# Tuning a minibinder against a cytochrome c domain protein

The target is a cytochrome c domain-containing protein from a Nitrospirota bacterium.

Target sequence: MRTLNILNARWSSTSVMILAAVICLAQSADAGRDPDPNIGRQLYQSYCLVCHGPHGDTKGPLAVKLNLKPENLASDKYQKKSISEMALIIGGYERMAGKKMPIWRRAIPESNIEHIAAYIAQIKSADLRFIGDPRRGRLIFRNSCVACHGSRGKGTGILAKLIGAPMSDFSNPESVKRYSDKALLMIIRKGKDKFMPGWEGTLNNKEIVDVASYVRSLSK

Starting binder: SDLDLSKEAQLEKLFRNLVHFYRRAKRVIRKQKKPTKKQRKENKNFARFLLMFAKAVLRAIQSGELSHDDPEKQKEIIKTLKKIIKDAKAIIAQ

Predicted complex (target, then binder):
């Protein structure tokens, strides 16, 4: 390690300063950052989903296997709580009945608990069953989507044929079940490829949510 | 399916849908007194979609793949398609 010691003389001072700066920036960004539901989603998937399920409404695979009864995080009881209140519950600062929920302050940083709480606060807001109106969505779909997707979403739109664009059949559940409700909304908002334009700015958020609800309903 | 419709019915359906998009986009842009950087990007992205759509319909008329039985209506459709193409190009160039 003699060359590493020489590199440590030249690199350890510079590398320690760069590494310390990177660590401090990462720690400072997390510590000084408002709770971020995007970070929280990844943490929820890693720590919480196994019991609370992908939608926060129970029936995670471990809870089923162990016959646990986790709290329904999508319920009004939990959706009315502030991020701070949820963070206290997740961290184990409040007394917990049921006793199988880990005391997360012992395992993960407080900022990460706050990120999880921010995700939980939005977990119902991305559920199209609760936020979208598929009847309004049908009207929007007819005016905005049928040229490519076809009148019943079967991928038989006249424009798609004219331009050679491949289209999914929304009436086939296997075509759409791979997309979460949040992913479907993001595709409509931002676009997907050179054929599916982003609709953010042309349709308002309510219209986007309603048409996404209609698309989800086509695969019954 | 819409693909089983006559050439005239297919053209009328596409044209009505395209005009709806064009009018919606114009209304959105007209409300933007001084568009933000994000709004300008969104306007350009949607204008690229309008351009592709209008060009595809125009090419389909020129090739005979789509047509209108009334020659005067077909001339009006072509004129409108060319206007949509021009306006879309102007937005993209901003």

The site spans the target's Arg142 to Ile163 and Lys190 to Glu207, a mix of helices and loops. The binder, which faces it with two helices, has 94 residues, so higher numbers always denote the target.

All structures and binding outcomes here are computed, not measured. Each candidate is compared with the incumbent, the best design so far.

## 1. E42D+A60V+E65R

The binder's Glu42, in helix 2, lies against the like-charged Glu200, while Ala60 and loop residue Glu65 touch Leu162. Predicted affinity is compromised, so the starting design stays.

Asp42 keeps the charge conflict but loses the packing, Val60 still meets Leu162, and Arg65 only grazes the target. Reduced packing may be responsible.

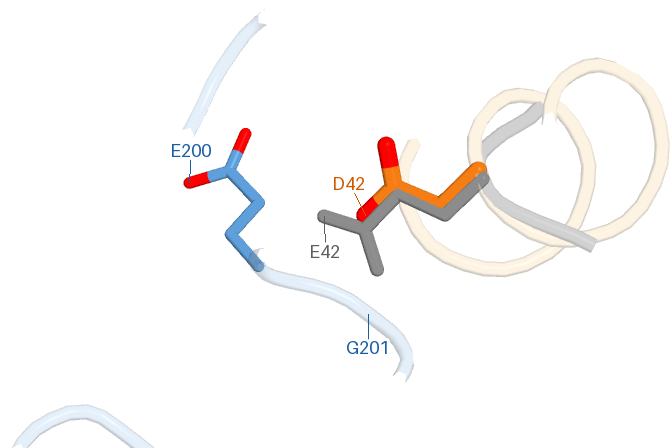
E42D near Glu200 and Gly201, with the old side chain gray, the new one orange and target residues blue. Dashes in these pictures mark polar contacts in a single prediction; only those that persist from model to model count as bonds in the text.

## 2. K13L+H20Y

In helix 1, Lys13 brushes Ser151 and Ile158, and His20 rests on Asn143. The predicted grip tightens, and this candidate becomes the incumbent.

Leu13 packs against Val146 and Ile158, Tyr20 stays on Asn143, and Asp2 and Asn17 gain hydrogen bonds to the target backbone. Leucine plausibly suits those nonpolar neighbors better than lysine, though neither swap is isolated.

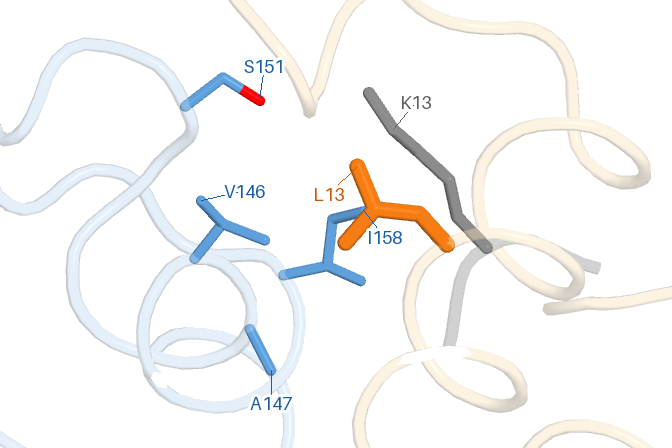
K13L beside Val146, Ser151 and Ile158.

## 3. Q10K+E42Q+F46M

Gln10 touches Ile158, Glu42 sits near Glu200, and Phe46 covers Pro197, Trp199 and Thr202. These swaps are predicted to favor binding, and all are carried forward.

Lys10 retains Ile158, while Met46 keeps only Thr202. Neutral Gln42 removes the charge repulsion, a plausible but unproven source of the gain.

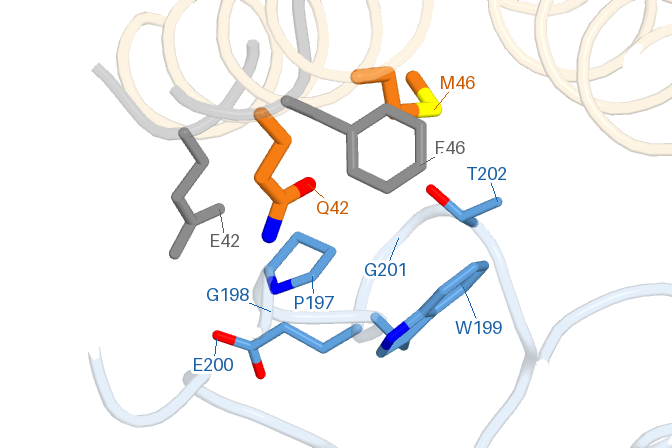
F46M and E42Q along Pro197 to Thr202.

## 4. R24N+Q42N+M46F

Arg24 hydrogen-bonds to the Thr202 backbone, packs on Thr202 and Leu203, and forms a salt bridge with Glu207. Gln42 skims Glu200, and Met46 touches Thr202. Modelled binding is diminished.

Asn24 holds Thr202 but loses Leu203 and Glu207, Asn42 remains marginal, and Phe46 regains Pro197 and Trp199. With contacts both lost and gained, the cause is unclear.

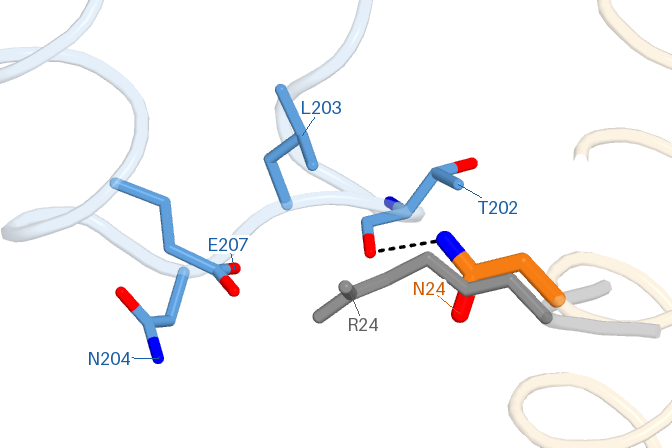
R24N near Thr202, Leu203 and Glu207.

## 5. K10M+L14I+A56V

Lys10 touches Ile158, and Leu14 nestles among Ala147, Ile158 and Leu159. Ala56 scarcely reaches Leu159, Leu162 and Ile163. The combination appears to impair predicted binding.

Met10 keeps Ile158, Ile14 loses Leu159, and Val56 packs on the residues alanine grazed. Valine might crowd this patch, but the contacts do not settle it.

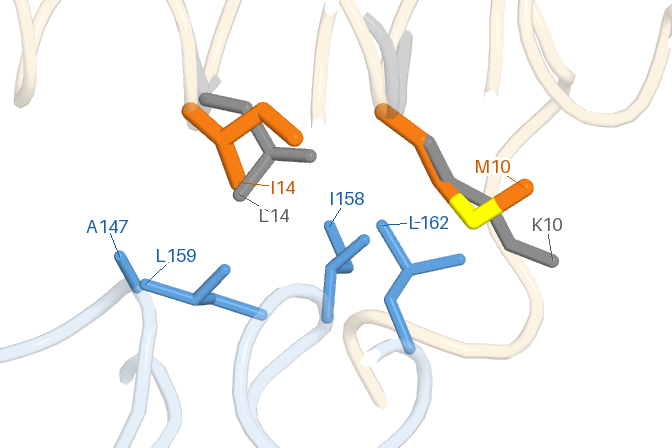
L14I and K10M near Ala147, Ile158 and Leu159.

## 6. F21N

Phe21, in helix 1, lies on Trp199 and Thr202. Predicted affinity improves, making this the incumbent.

Asn21 hydrogen-bonds to Ser144 and the Asn143 backbone while still touching Trp199. Met46 and Phe49 now also reach Trp199, and Lys38 pairs with Glu200. This lone swap earns the credit, probably because a small amide satisfies polar groups that a phenyl ring cannot.

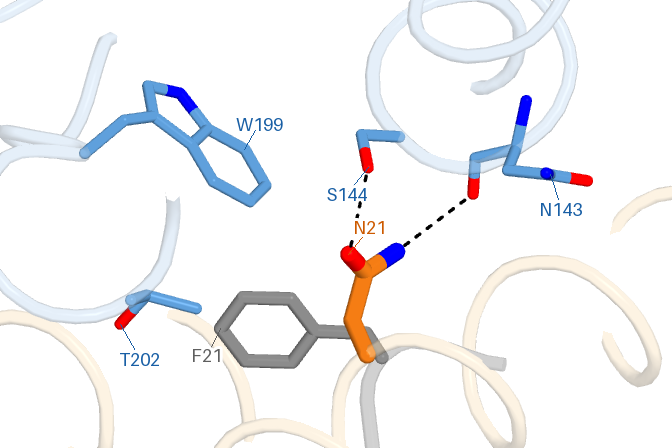
F21N among Asn143, Ser144, Trp199 and Thr202.

## 7. L13V+L14R+Y20S

Leu13 touches Ile158, Leu14 meets Ala147, Ile158 and Leu159, and Tyr20 rests on Asn143. The predicted grip loosens sharply.

Val13 merely brushes Val146, Arg14 keeps only Ile158, and Ser20 hydrogen-bonds to the Asn143 backbone. Asp2 and Leu3 also leave Ile158. Arginine's charge in a nonpolar patch is a likely liability.

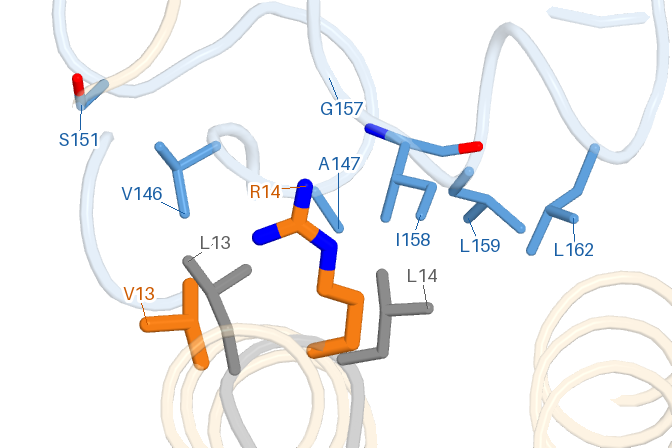
L14R and L13V near Val146, Ala147, Ile158 and Leu159.

## 8. D2N+F49L+L66G

Asp2, in the N-terminal loop, hydrogen-bonds to Ser151 and touches Ile158. Phe49 lies on Pro197 and Trp199, and Leu66 grazes Leu162. These swaps strongly disfavor predicted binding.

Asn2 and Gly66 make no lasting contact, and Leu3 loses Thr156 and Lys161, while Leu49 keeps its partners. A detached N-terminus, the missing ring or both could be responsible.

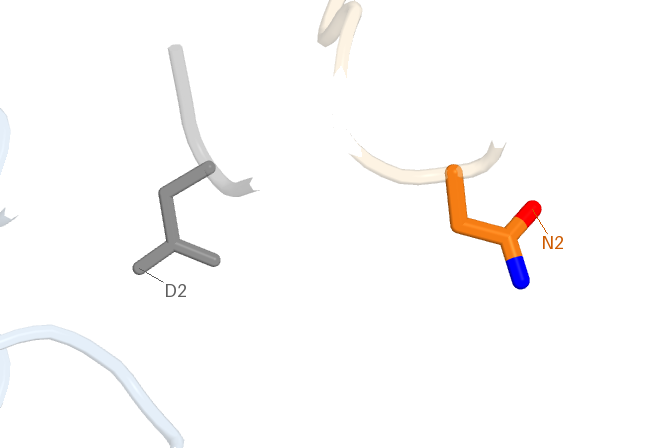
D2N, with the old binder overlaid on the new pose and no target residues drawn.

## 9. L3F+L13Q+E65D

Leu3 packs against Thr156, Ile158 and Lys161, Leu13 touches Ile158, and Glu65 skims Leu162. Modelled binding is preserved, so the incumbent stays.

Phe3 retains Thr156 and Lys161, Gln13 makes only glancing contact, and Asp65 makes none that lasts. Asp2 gains a hydrogen bond to Thr156, which may compensate.

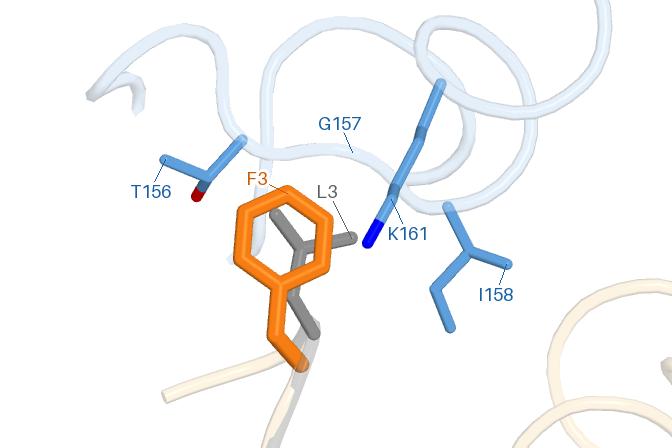
L3F beside Thr156, Ile158 and Lys161.

## 10. S1D+A9E+K10Q

Ser1 brushes Thr156, Ala9 has no regular partner, and Lys10 touches Ile158. The swaps appear to have little effect on predicted binding.

Asp1 grazes Arg152 and Thr156, Glu9 stays free, and Gln10 keeps Ile158. Lysine therefore seems dispensable at position 10.

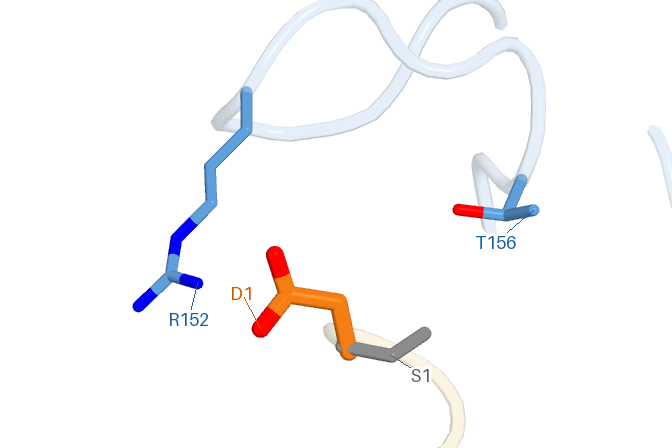
S1D near Arg152 and Thr156.

## 11. N17R+M52F+A60I

Asn17 hydrogen-bonds to the backbone of Arg142 and Asn143 and touches Ala147. Met52 meets Ile163, and Ala60 meets Leu162. Predicted affinity is compromised.

Arg17 gives up those backbone bonds for one to the Asn143 side chain, Phe52 adds Phe195, and Ile60 stays on Leu162. Every side chain grows, so crowding is possible.

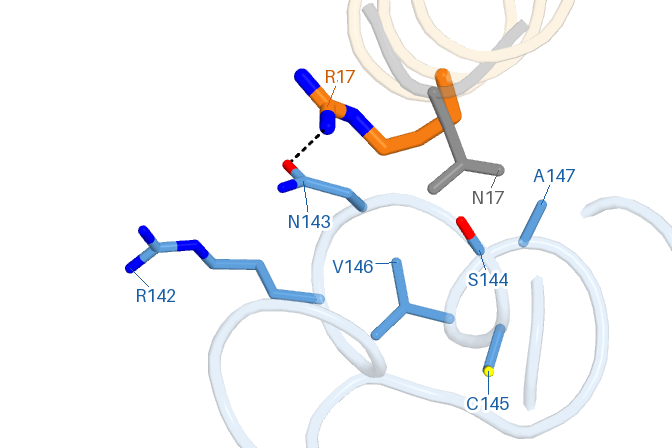
N17R along Arg142 to Ala147.

## 12. N17L+Y20S

Asn17 bonds to the Arg142 and Asn143 backbone, and Tyr20 leans on Asn143. The predicted grip neither tightens nor loosens.

Leu17 packs on Asn143 and Ala147, and Ser20 hydrogen-bonds to Asn143. The positions effectively trade roles, which may explain the tie.

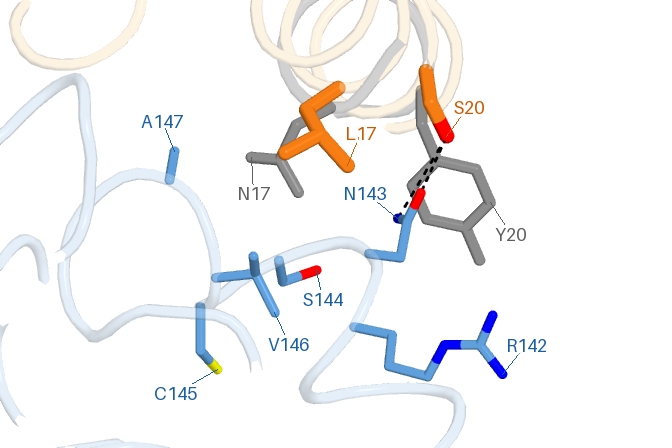
N17L and Y20S along Arg142 to Ala147.

## 13. N17K+R24Q

Asn17 again starts with its backbone bonds, and Arg24 engages Thr202, Leu203 and Glu207. The pair has a neutral influence on predicted binding.

Lys17 keeps the Arg142 bond and packs on Asn143 and Val146, while Gln24 only skims Thr202. Unless Lys17 compensates, the Glu207 salt bridge seems to contribute little.

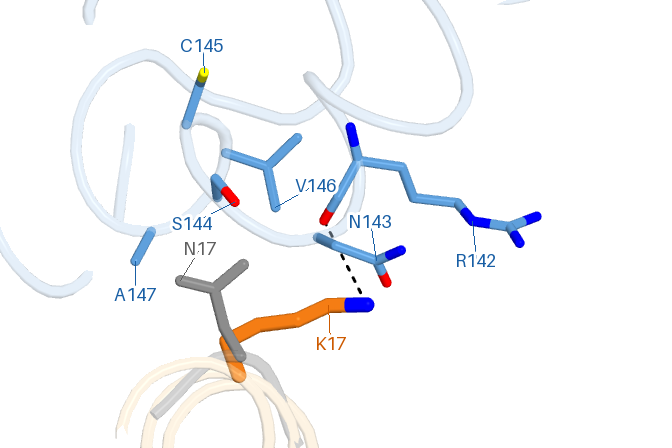
N17K near Arg142, Asn143 and Val146.

## 14. L14V

Leu14 contacts Ala147, Ile158 and Leu159. Modelled binding is preserved.

Val14 retains only Ile158, while Asn17 and Asn21 shift their backbone hydrogen bonds. A smaller nonpolar residue seems sufficient, so losing Leu159 is an unlikely explanation for candidate 5.

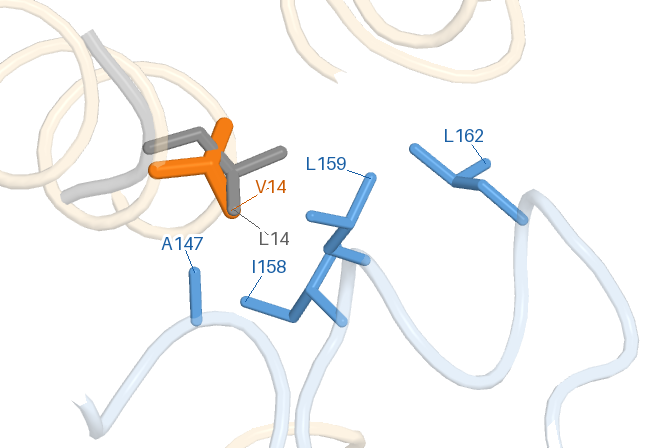
L14V near Ala147, Ile158 and Leu159.

## 15. L3T+Q42V+F49L

Leu3 lies on Thr156, Ile158 and Lys161, Gln42 skims Glu200 and Gly201, and Phe49 covers Pro197 and Trp199. The combination appears to impair predicted binding severely.

Thr3 just brushes Thr156, while Val42 and Leu49 keep their predecessors' contacts. As in candidate 8, a weakened N-terminal hold coincides with F49L, so their effects cannot be separated.

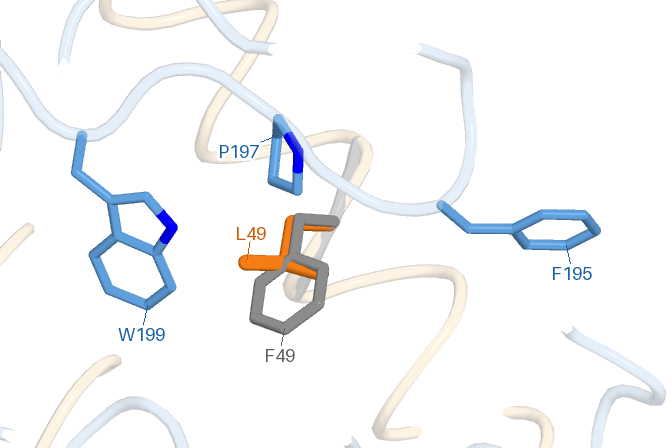
F49L beside Phe195, Pro197 and Trp199.

## 16. Q42L

Gln42 lightly touches Glu200 and Gly201. Predicted affinity is essentially unaltered.

Leu42 packs against both, but the salt bridge between Lys38 and Glu200 disappears. These changes may cancel, and the glutamine amide seems unnecessary.

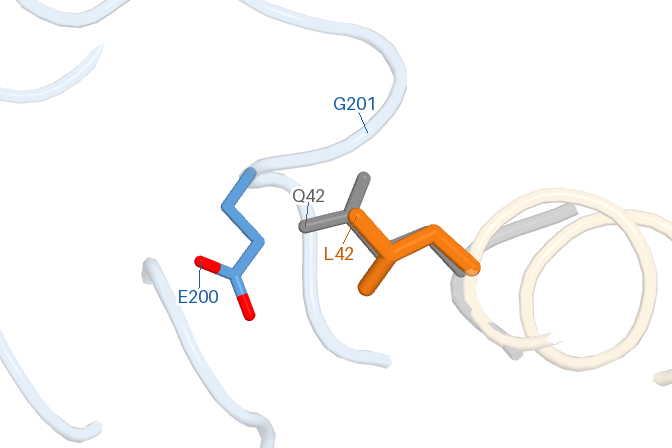
Q42L beside Glu200 and Gly201.

## 17. L3W+V28T+F49Q

Leu3 touches Thr156, Ile158 and Lys161, Val28 grazes Gly201 and Thr202, and Phe49 rests on Pro197 and Trp199. The predicted grip loosens.

Trp3 loses Thr156, and Thr28 remains peripheral. Gln49 hydrogen-bonds to the Lys194 backbone but leaves Trp199. An aromatic ring may suit that proline and tryptophan surface better, though again other swaps are involved.

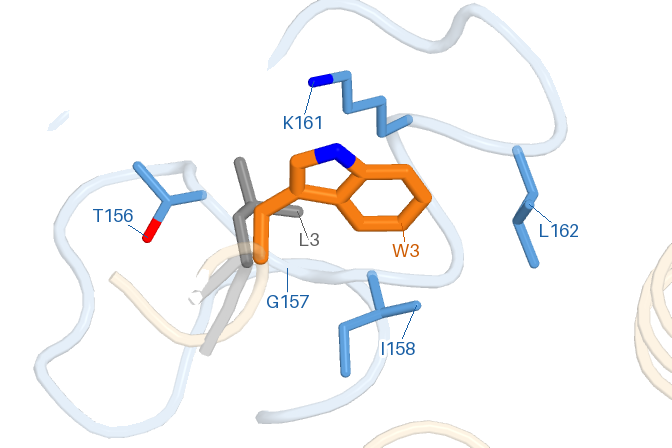
L3W near Thr156, Ile158 and Lys161.

## What this target wants

The best design is candidate 6, carrying Q10K+K13L+H20Y+F21N+E42Q+F46M. Its modelled interface is confident, and its predicted binding is far better than the starting design's.

Final binder: SDLDLSKEAKLELLFRNLVYNYRRAKRVIRKQKKPTKKQRKQNKNMARFLLMFAKAVLRAIQSGELSHDDPEKQKEIIKTLKKIIKDAKAIIAQ

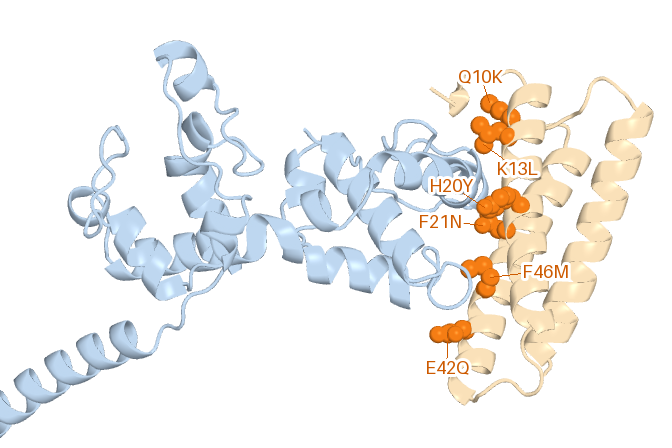
The final complex, target pale blue and binder pale orange, with side chains that differ from the start as orange spheres.

The predictions most clearly favor asparagine over phenylalanine at binder position 21, where it hydrogen-bonds to the target's Asn143 and Ser144. With less certainty, they favor Asp2 on Ser151, leucine or phenylalanine at 3, a nonpolar residue at 14 against Ile158, and Phe49 on Pro197 and Trp199. An uncharged residue at 42, such as glutamine or leucine, seems to suit Glu200.

Met46, Met52, Phe53 and Ala60 supply further nonpolar packing, although Phe53 is never varied. Positions 10, 13, 17, 20 and 24 touch the target but tolerate some substitutions.

The predictions argue against loosening the N-terminal loop, placing a charge at 14, replacing Phe49 or enlarging Ala56 and Ala60. These warnings come from combined swaps, so each still needs testing alone.